User: What surface of this methyltransferase domain-containing protein does the 63-residue minibinder cover?

Target: MKKYYSKRASEYEKVYHREDSNRQNELRKISKALQSAMSEKNVIELACGTGYWTQLLSRTAKSVYATDIVEEALEIAKTKKYVCPIQFSIEDAYRLSFSDGTFDGGLANFWFSHIPKSKINTFLKEFHRVLKKGSSVFITDNVLVKSIGGKLVKKPNDENTYKLRKLKDGEQFLVLKNYYSKENLLNIFKKHVKNFSPKNIFYGKNFWHITYTIN

Starting binder: MKERRFTKEEVLERMRRRFGSFSPETEEAFEKVFDKAFSNGKTTLTEEEMRRLILEFYFFIFF

In silico complex, binder last:
């Protein structure tokens, strides 16, 4: 059974290894930026999933508290090997069980696009609440690329966007996925981060990432 | 010790706690996938069967 889960995780994690040199170059830069931002810090990772980024992070962080709401994904993450001490916890990113100022670093990779727009403020307030003053923050997600992830759908009177996806049997459904321009990110984060500027945003062809310090 | 089994409603409740916050469409799609898992008179899943379904759906949503 553990072999099945590890094999399925490896198969799905291949999205991080697409044969596209531009994507690979961007992911290498993101990985280095993440490792640098979280170096020697006691870090909370939100939506850690199967631990793909957790492994990379563990090479430079002092410790990692890796969280996700999906217990079954955490079970896969627990089977992997890590360089620094890792604790895994089931957590709701909108209502974390930690005290104020528990960590000195925090990240959320490939989660922000799945947040309903009405919940962005709740998420950012809760994320920042558990971080100390002077903490480093790292967030990364997808730039919209028309050839990837299915068609983008908008619904009437709905501020969110959705990707149309097919199950194996051909049935289709919508997955909430919001995409942001550099200007969108600036307008969102300047409301939550003192002195936030375009210098905090690294906007590529395939991915964006944001780094800043909690004041 | 007997292997714990989960009814369709128990699995759906677990999924609602995980995925229902994304969209009603996600919950509806999950229910349709689960109808197949409970076909042919099957009324419960083992923990392993349930975990496989949840993981495959998780991968489908996020990857």
């Amino acid at each position: 059974m553990k072999k099945y889960y590890s094999k399925r995780a490896s198969e799905y994690e291949k999205v991080y290894h697409r044969e596209d040199s531009n994507r690979q170059n961007e992911l290498r830069k993101i990985s280095k930026a993440l490792q640098s931002a979280m170096s020697e810090k006691n870090v909370i990772e939100l939506a850690c999933g199967t631990g793909y980024w957790t492994q990379l992070l563990s090479r430079t962080a002092k410790s990692v508290y890796a969280t996700d709401i999906v217990e079954e994904a955490l079970e896969i993450a627990k089977t992997k090997k890590y360089v620094c001490p890792i604790q895994f916890s089931i957590e709701d990113a909108y209502r974390l069980s930690f005290s104020d100022g528990t960590f000195d670093g925090g990240l959320a990779n490939f989660w922000f696009s799945h947040i309903p727009k009405s919940k962005i403020n709740t998420f950012l307030k809760e994320f920042h609440r558990v971080l100390k003053k002077g903490s480093s923050v790292f967030i990364t997600d997808n730039v919209l690329v028309k050839s990837i992830g299915g068609k983008l759908v908008k619904k009437p009177n709905d501020e969110n966007t959705y990707k149309l996806r097919k199950l194996k049997d051909g049935e289709q459904f919508l997955v909430l996925k919001n995409y942001y321009s550099k200007e969108n990110l600036l307008n969102i984060f300047k409301k939550h981060v003192k002195n936030f500027s375009p210098k905090n945003i690294f906007y590529g062809k395939n991915f964006w990432h944001i780094t800043y310090t909690i004041n | 010790m007997k292997e714990r089994r989960f009814t369709k409603e128990e699995v759906l409740e677990r999924m609602r706690r995980r995925f229902g916050s994304f969209s009603p469409e996600t919950e509806e799609a999950f229910e349709k996938v689960f109808d197949k898992a409970f076909s042919n008179g099957k009324t419960t899943l083992t923990e392993e069967e349930m975990r496989r379904l949840i993981l495959e759906f998780y991968f489908f949503i996020f990857f």

Reply: The binder's third helix lies across the target's N-terminal helix and the stretch from Val70 to Ile76, ending near Trp111 and His114. Its second helix meets target strands bearing Leu167 and Phe173. All structures and outcomes here are computed, not measured.

User: With the starting design as the baseline, what does K32R/R52I do? Binder Lys32 touches target Glu171, and binder Arg52 lies against target Tyr4 and Tyr5.

Reply: Predicted binding is about the same, so the baseline stays. Arg32 adds a salt bridge to Glu171, while Ile52 keeps only Tyr4. The gain and loss may cancel.

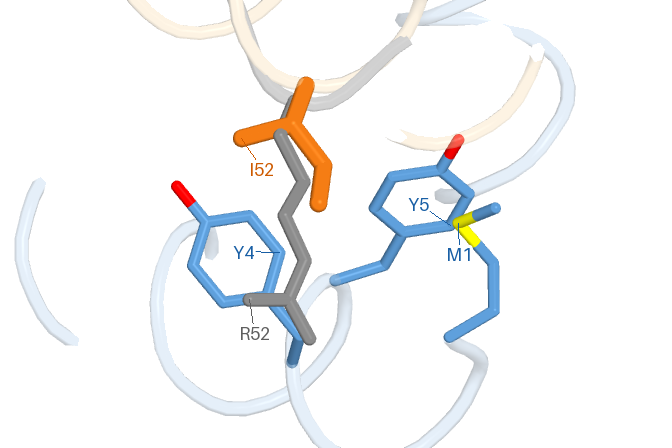
R52I beside target Met1, Tyr4 and Tyr5, with the old side chain gray, the new one orange and target residues blue. Only one of the repeated predictions is pictured each time, with dashes for its possible hydrogen bonds; the description keeps to bonds found in a majority of the models.

User: And S21D/R52K/F63S? Besides that arginine, it replaces Ser21, which grazes target Pro116 and Lys119, and Phe63, which rests on target Tyr12, Val15 and Tyr16.

Reply: It ranks level with the baseline and is not kept. Asp21 pairs with Lys119, Lys52 touches target Met1 and Tyr4, and Ser63 hydrogen-bonds to target Arg165. Polar contacts may make up for the lost ring.

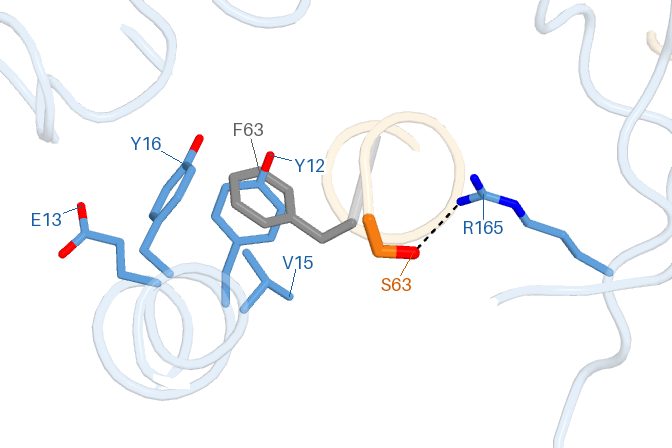
F63S with target Tyr12, Val15, Tyr16 and Arg165.

User: What about R14M/S21A/F60Y? Arg14 has no steady contact, Ser21 only that light one, and Phe60 sits against target Arg165, Leu167 and Phe173.

Reply: Again the rank hardly moves, and the baseline stands. Tyr60 keeps Leu167 and Phe173 but loses Arg165, including a backbone hydrogen bond. Met14 and Ala21 offer the target little.

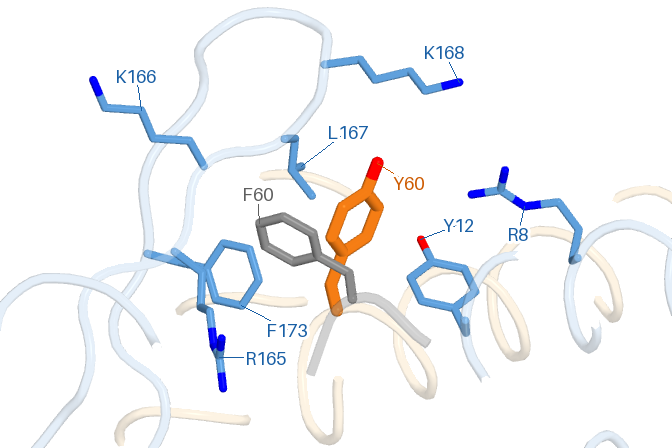
F60Y near target Arg165, Leu167 and Phe173.

User: In F22Q/A29L/F57I, Phe22 starts on target Trp111, Ala29 on target Phe173, and Phe57 has no lasting contact. How does it fare?

Reply: Predicted binding is stronger, making this the baseline. Leu29 reaches target Leu167 as well as Phe173, Gln22 only brushes the surface, and Ile57 makes no steady contact. Binder Ile61 gains a backbone hydrogen bond to target Arg165. Leucine plausibly covers the hydrophobic patch better than alanine, though no mutation is isolated.

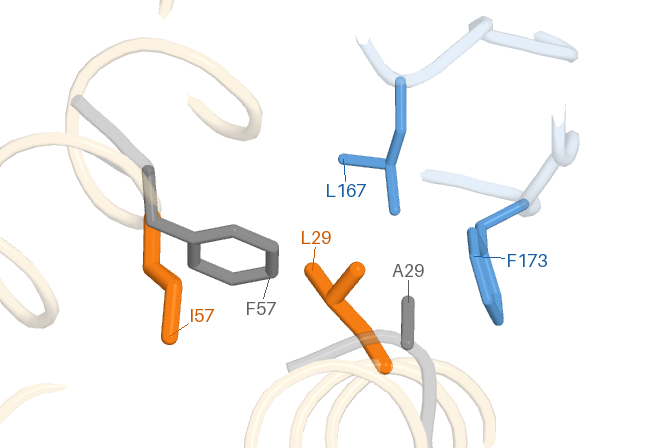
A29L and F57I, with target Leu167 and Phe173.

User: How about I54F/F63L? Ile54 leans on target Glu72, and Phe63 on target Tyr12, Val15 and Tyr16.

Reply: This variant is less likely to bind, by the model, and is dropped. Phe54 still meets Glu72, while Leu63 keeps Val15 and bonds to target Arg165 through its backbone. Since serine was tolerated at 63, the added bulk at 54 is the likelier cause.

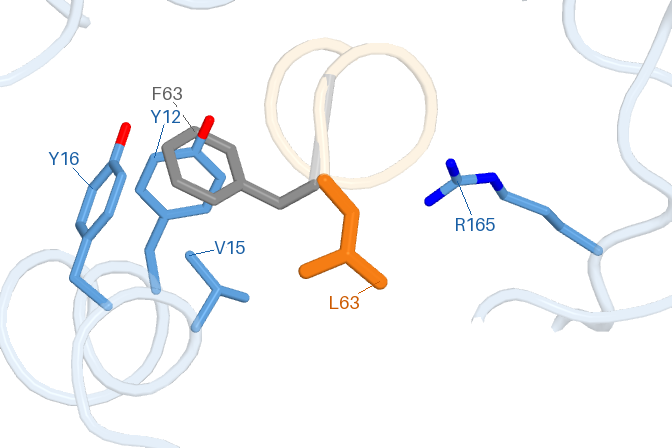
F63L with target Tyr12, Val15, Tyr16 and Arg165.

User: What happens with K32D/I54R/Y58V? Lys32 now bridges to target Glu171 and touches Phe173, Ile54 meets target Glu72, and Tyr58 covers target Val70 and Ala73.

Reply: It ranks far lower and is discarded. No reliable binding arrangement emerges, so the new contacts are unknown. Aspartate could be repelled by Glu171, arginine puts charge in a hydrophobic position, and valine has much less reach than tyrosine.

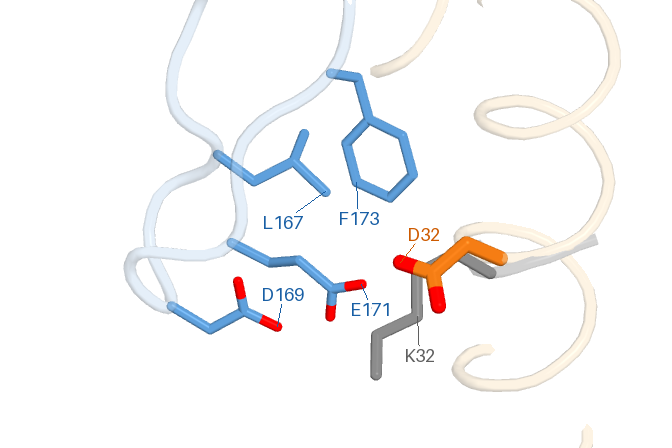
K32D laid onto the baseline's pose, near target Asp169, Glu171 and Phe173.

User: Then E48Q/I54L/F59Y? Glu48 touches target Met1, Ile54 target Glu72, and Phe59 sits among target Arg8, Ala9, Tyr12 and Thr50.

Reply: Predicted binding is weaker, so the baseline holds. Gln48 and Leu54 keep their partners, but Tyr59 retains only Tyr12. Its hydroxyl may fit poorly there, or position 54 may favor isoleucine's shape.

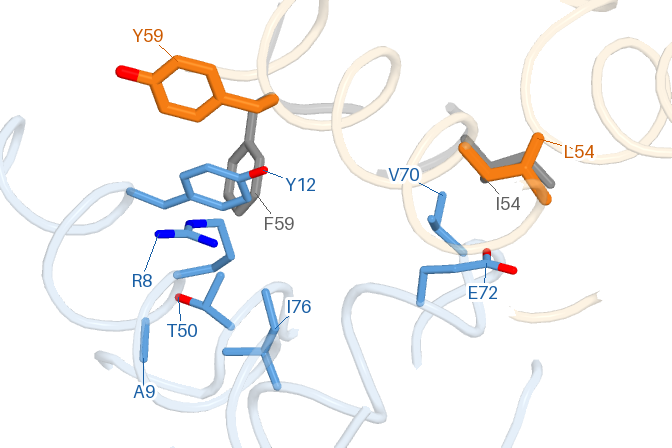
F59Y and I54L, with target Arg8, Ala9, Tyr12, Thr50 and Glu72.

User: R51Y/L55Q/Y58F alters Arg51 on target Glu72, Leu55 among target Tyr5, Glu72 and Ile76, and Tyr58 on target Val70 and Ala73. What follows?

Reply: It ranks lower and is set aside, with no placement certain enough to read contacts from. Putting polar glutamine against Tyr5 and Ile76 could be costly, as could removing a positive charge beside Glu72 or the hydroxyl at 58.

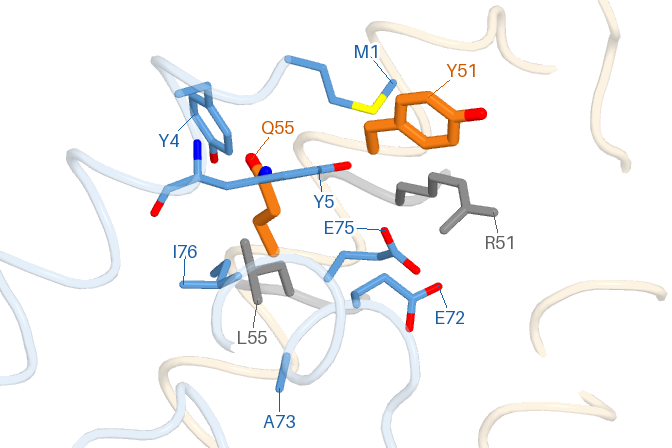
L55Q and R51Y laid onto the baseline's pose, near target Tyr5, Glu72, Glu75 and Ile76.

User: And S23R/R51K/F59L? Ser23 has little hold on the target, Arg51 meets Glu72, and Phe59 has its site by target Ala9 and Tyr12.

Reply: There is no real change in predicted binding, and it is not adopted. Arg23 hydrogen-bonds to target Tyr162 and touches Leu176, while Lys51 keeps Glu72. Leu59 retains only Tyr12, just as tyrosine did, so those lost contacts alone probably don't explain the tyrosine variant's decline.

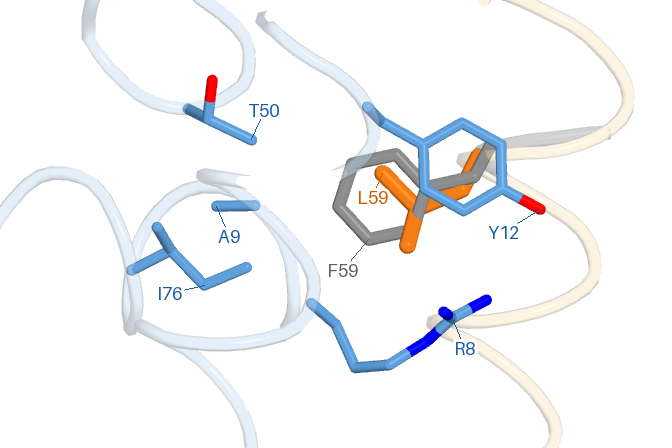
F59L with target Arg8, Ala9, Tyr12, Thr50 and Ile76.

User: What of E47K/F63S? Glu47 has no steady partner, and Phe63 still lies on target Tyr12, Val15 and Tyr16.

Reply: The variant is more likely to bind, by the model, and becomes the baseline. Ser63 hydrogen-bonds to target Arg165 through both backbone and side chain, and binder Tyr58 and Phe62 gain contacts with Tyr12. Lys47 makes no steady contact. A small final residue may let the helix settle, but F63S appeared earlier without a net gain, so context or Lys47 may matter.

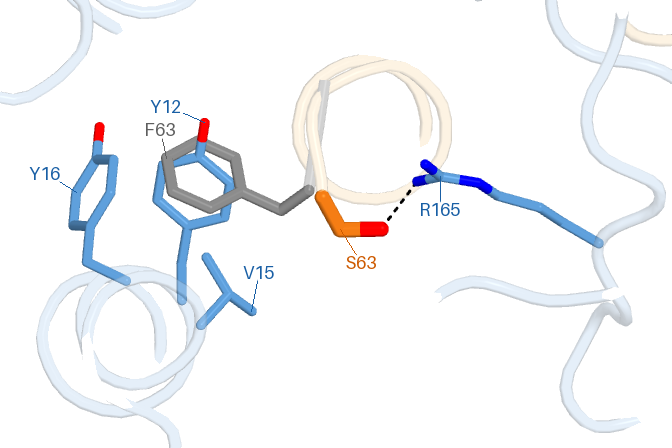
F63S among target Tyr12, Val15, Tyr16 and Arg165.

User: Where does E25R/R52Q land? Glu25 pairs with target Lys155 and touches Leu174, while Arg52 lies on target Tyr4 and Tyr5.

Reply: About level, leaving the baseline in place. Arg25 switches to a salt bridge with target Glu171, also reaching Phe173 and the Gln172 backbone. Gln52 keeps both tyrosines. One charge pair seems to substitute for another.

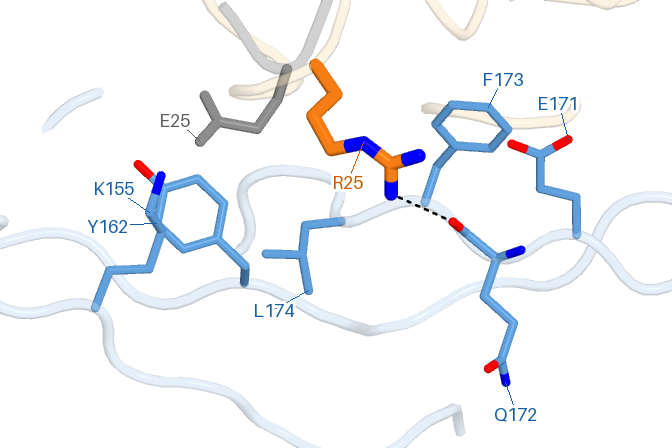
E25R near target Lys155, Glu171, Gln172 and Phe173.

User: And S21D/S23P/R51K? Neither serine has a steady contact now, and Arg51 rests on target Glu72.

Reply: It ranks higher and takes over as the baseline. Asp21 bridges to target Lys119, hydrogen-bonds to Tyr94 and touches Pro116. Pro23 sits on target Tyr162, and Lys51 adds a salt bridge to target Glu75. Both charges suit their neighbors, and proline may stiffen the loop. S21D and R51K each appeared in level variants, so the combination may be what counts.

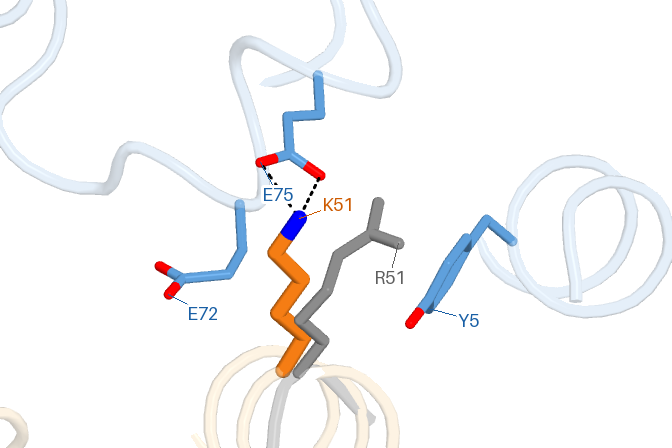
R51K with target Tyr5, Glu72 and Glu75.

User: What does F19K/L29W/Y58N do? Phe19 skims target Val70, Leu29 covers target Leu167 and Phe173, and Tyr58 spans target Tyr12, Val70 and Ala73.

Reply: Predicted binding is much weaker, and the mutations are dropped. Lys19 has no steady contact, Trp29 keeps both partners, and Asn58 holds only Val70. Binder Arg18 loses its bridges to target Glu71 and Glu72. Removing the ring at 58 is a plausible cause, though tryptophan may also crowd its site.

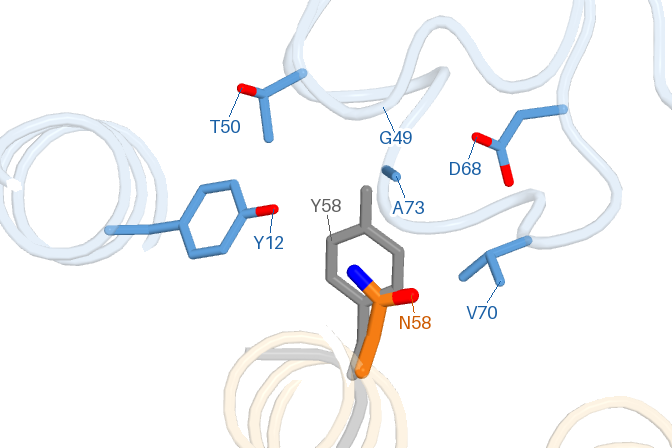
Y58N with target Tyr12, Val70 and Ala73.

User: V33M/F34V changes residues in the binder's second helix with no steady target contact. What is the result?

Reply: Predicted binding is stronger, and this is the new baseline. Neither new residue holds the target, so contacts don't explain it. The binder's own helices may pack differently.

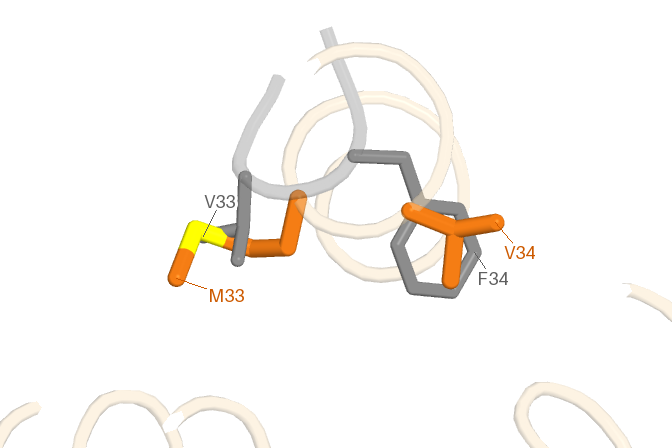
V33M and F34V, with no target residue close enough to draw.

User: How about R52K/F62K? Arg52 touches target Tyr4, while Phe62 lies against target Tyr12, Trp111 and His114.

Reply: It is about as likely to bind, by the model, and is not kept. Lys52 adds target Met1 and Tyr5. Lys62 keeps Tyr12 and His114, loses Trp111 and hydrogen-bonds to the target's Phe110 backbone. Its long carbon chain may partly replace the ring.

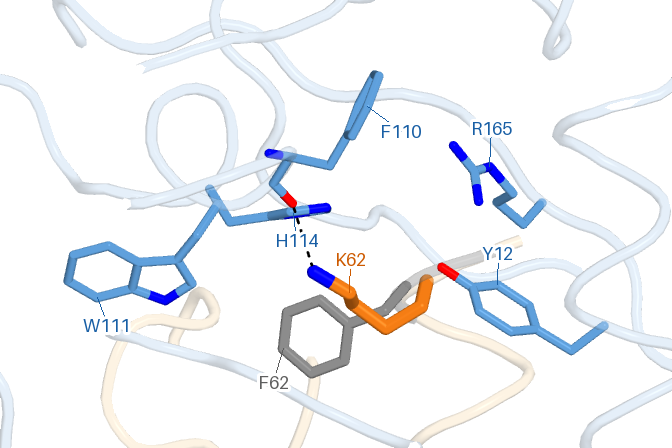
F62K with target Tyr12, Phe110, Trp111 and His114.

User: And L12I/E28Q/F62K? Binder Leu12 has no steady contact, Glu28 grazes target Phe173, and Phe62 sits as before.

Reply: This one ranks much lower, so the baseline remains. Lys62 repeats its contacts, and Ile12 and Gln28 change little at the interface. Since F62K was just tolerated, the other mutations or the combination look responsible. Isoleucine might disturb the binder's first helix, but the contacts give no answer.

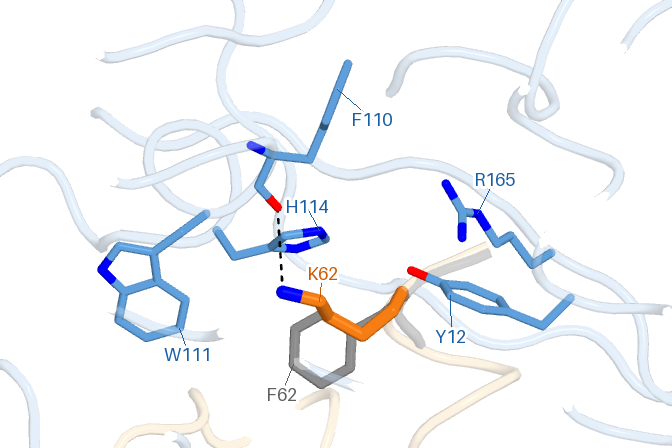
F62K beside target Tyr12, Phe110, Trp111 and His114.

User: What about D21N/L29Y/I61L? Asp21 engages target Tyr94, Pro116 and Lys119, and Leu29 covers target Leu167 and Phe173. Ile61 touches target Val175 and bonds through its backbone to Arg165.

Reply: It is far less likely to bind, by the model, and is discarded. Asn21 merely touches Tyr94, losing the salt bridge and hydrogen bond. Leu61 keeps Val175 but loses Arg165, and Tyr29 keeps its partners. The lost polar bonds may matter, as may another large ring at 29.

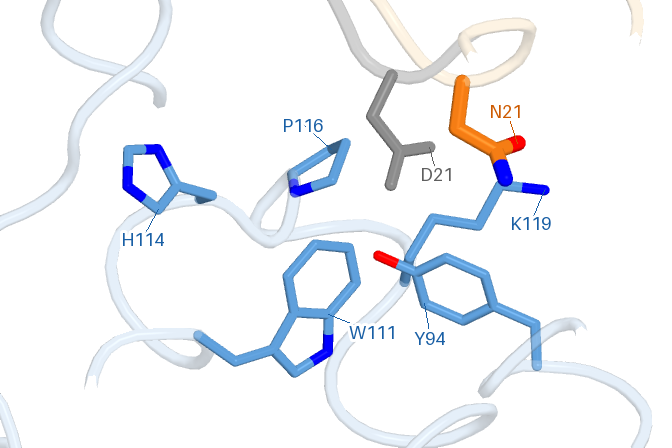
D21N with target Tyr94, Pro116 and Lys119.

User: Which design is best overall, and what does this target want?

Reply: The best carries F22Q/A29L/F57I, E47K/F63S, S21D/S23P/R51K and V33M/F34V. It ranks far higher than the start, with a confidently predicted interface.

Final binder: MKERRFTKEEVLERMRRRFGDQPPETEELFEKMVDKAFSNGKTTLTKEEMKRLILEIYFFIFS

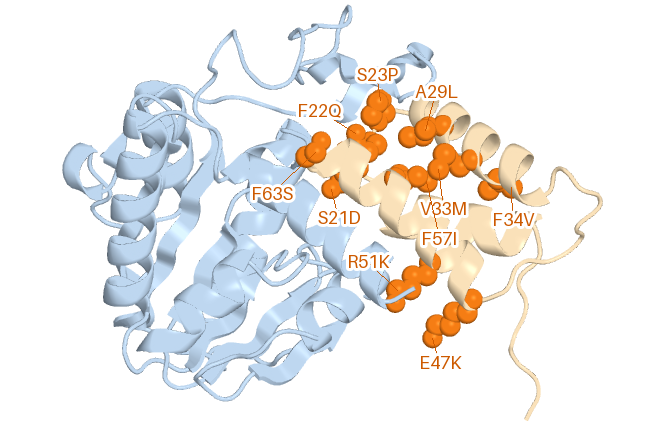
The final complex, with the target pale blue, the binder pale orange and side chains that differ from the start as orange spheres.

The predictions favor a largely hydrophobic third helix: binder Ile54 against target Glu72, Leu55 on Tyr5 and Ile76, Tyr58 across Tyr12, Val70 and Ala73, and Phe59 by Ala9 and Tyr12. Binder Leu29, Phe60 and Ile61 cover the target's strands at Leu167, Phe173 and Val175, and a small, polar Ser63 bonds to target Arg165.

Around that core, they favor matched charges: binder Asp21 facing target Lys119, Lys32 facing Asp169 and Glu171, Lys51 facing Glu75, and Arg18 facing Glu71 and Glu72. Binder position 52 is permissive, and 25 and 62 seem to accept alternatives.

The changes to avoid are replacing Ile54 or Tyr58, a polar residue at 55, an acid at 32 and large aromatics at 29. Each came with other mutations, so these cautions are inferences from the predictions.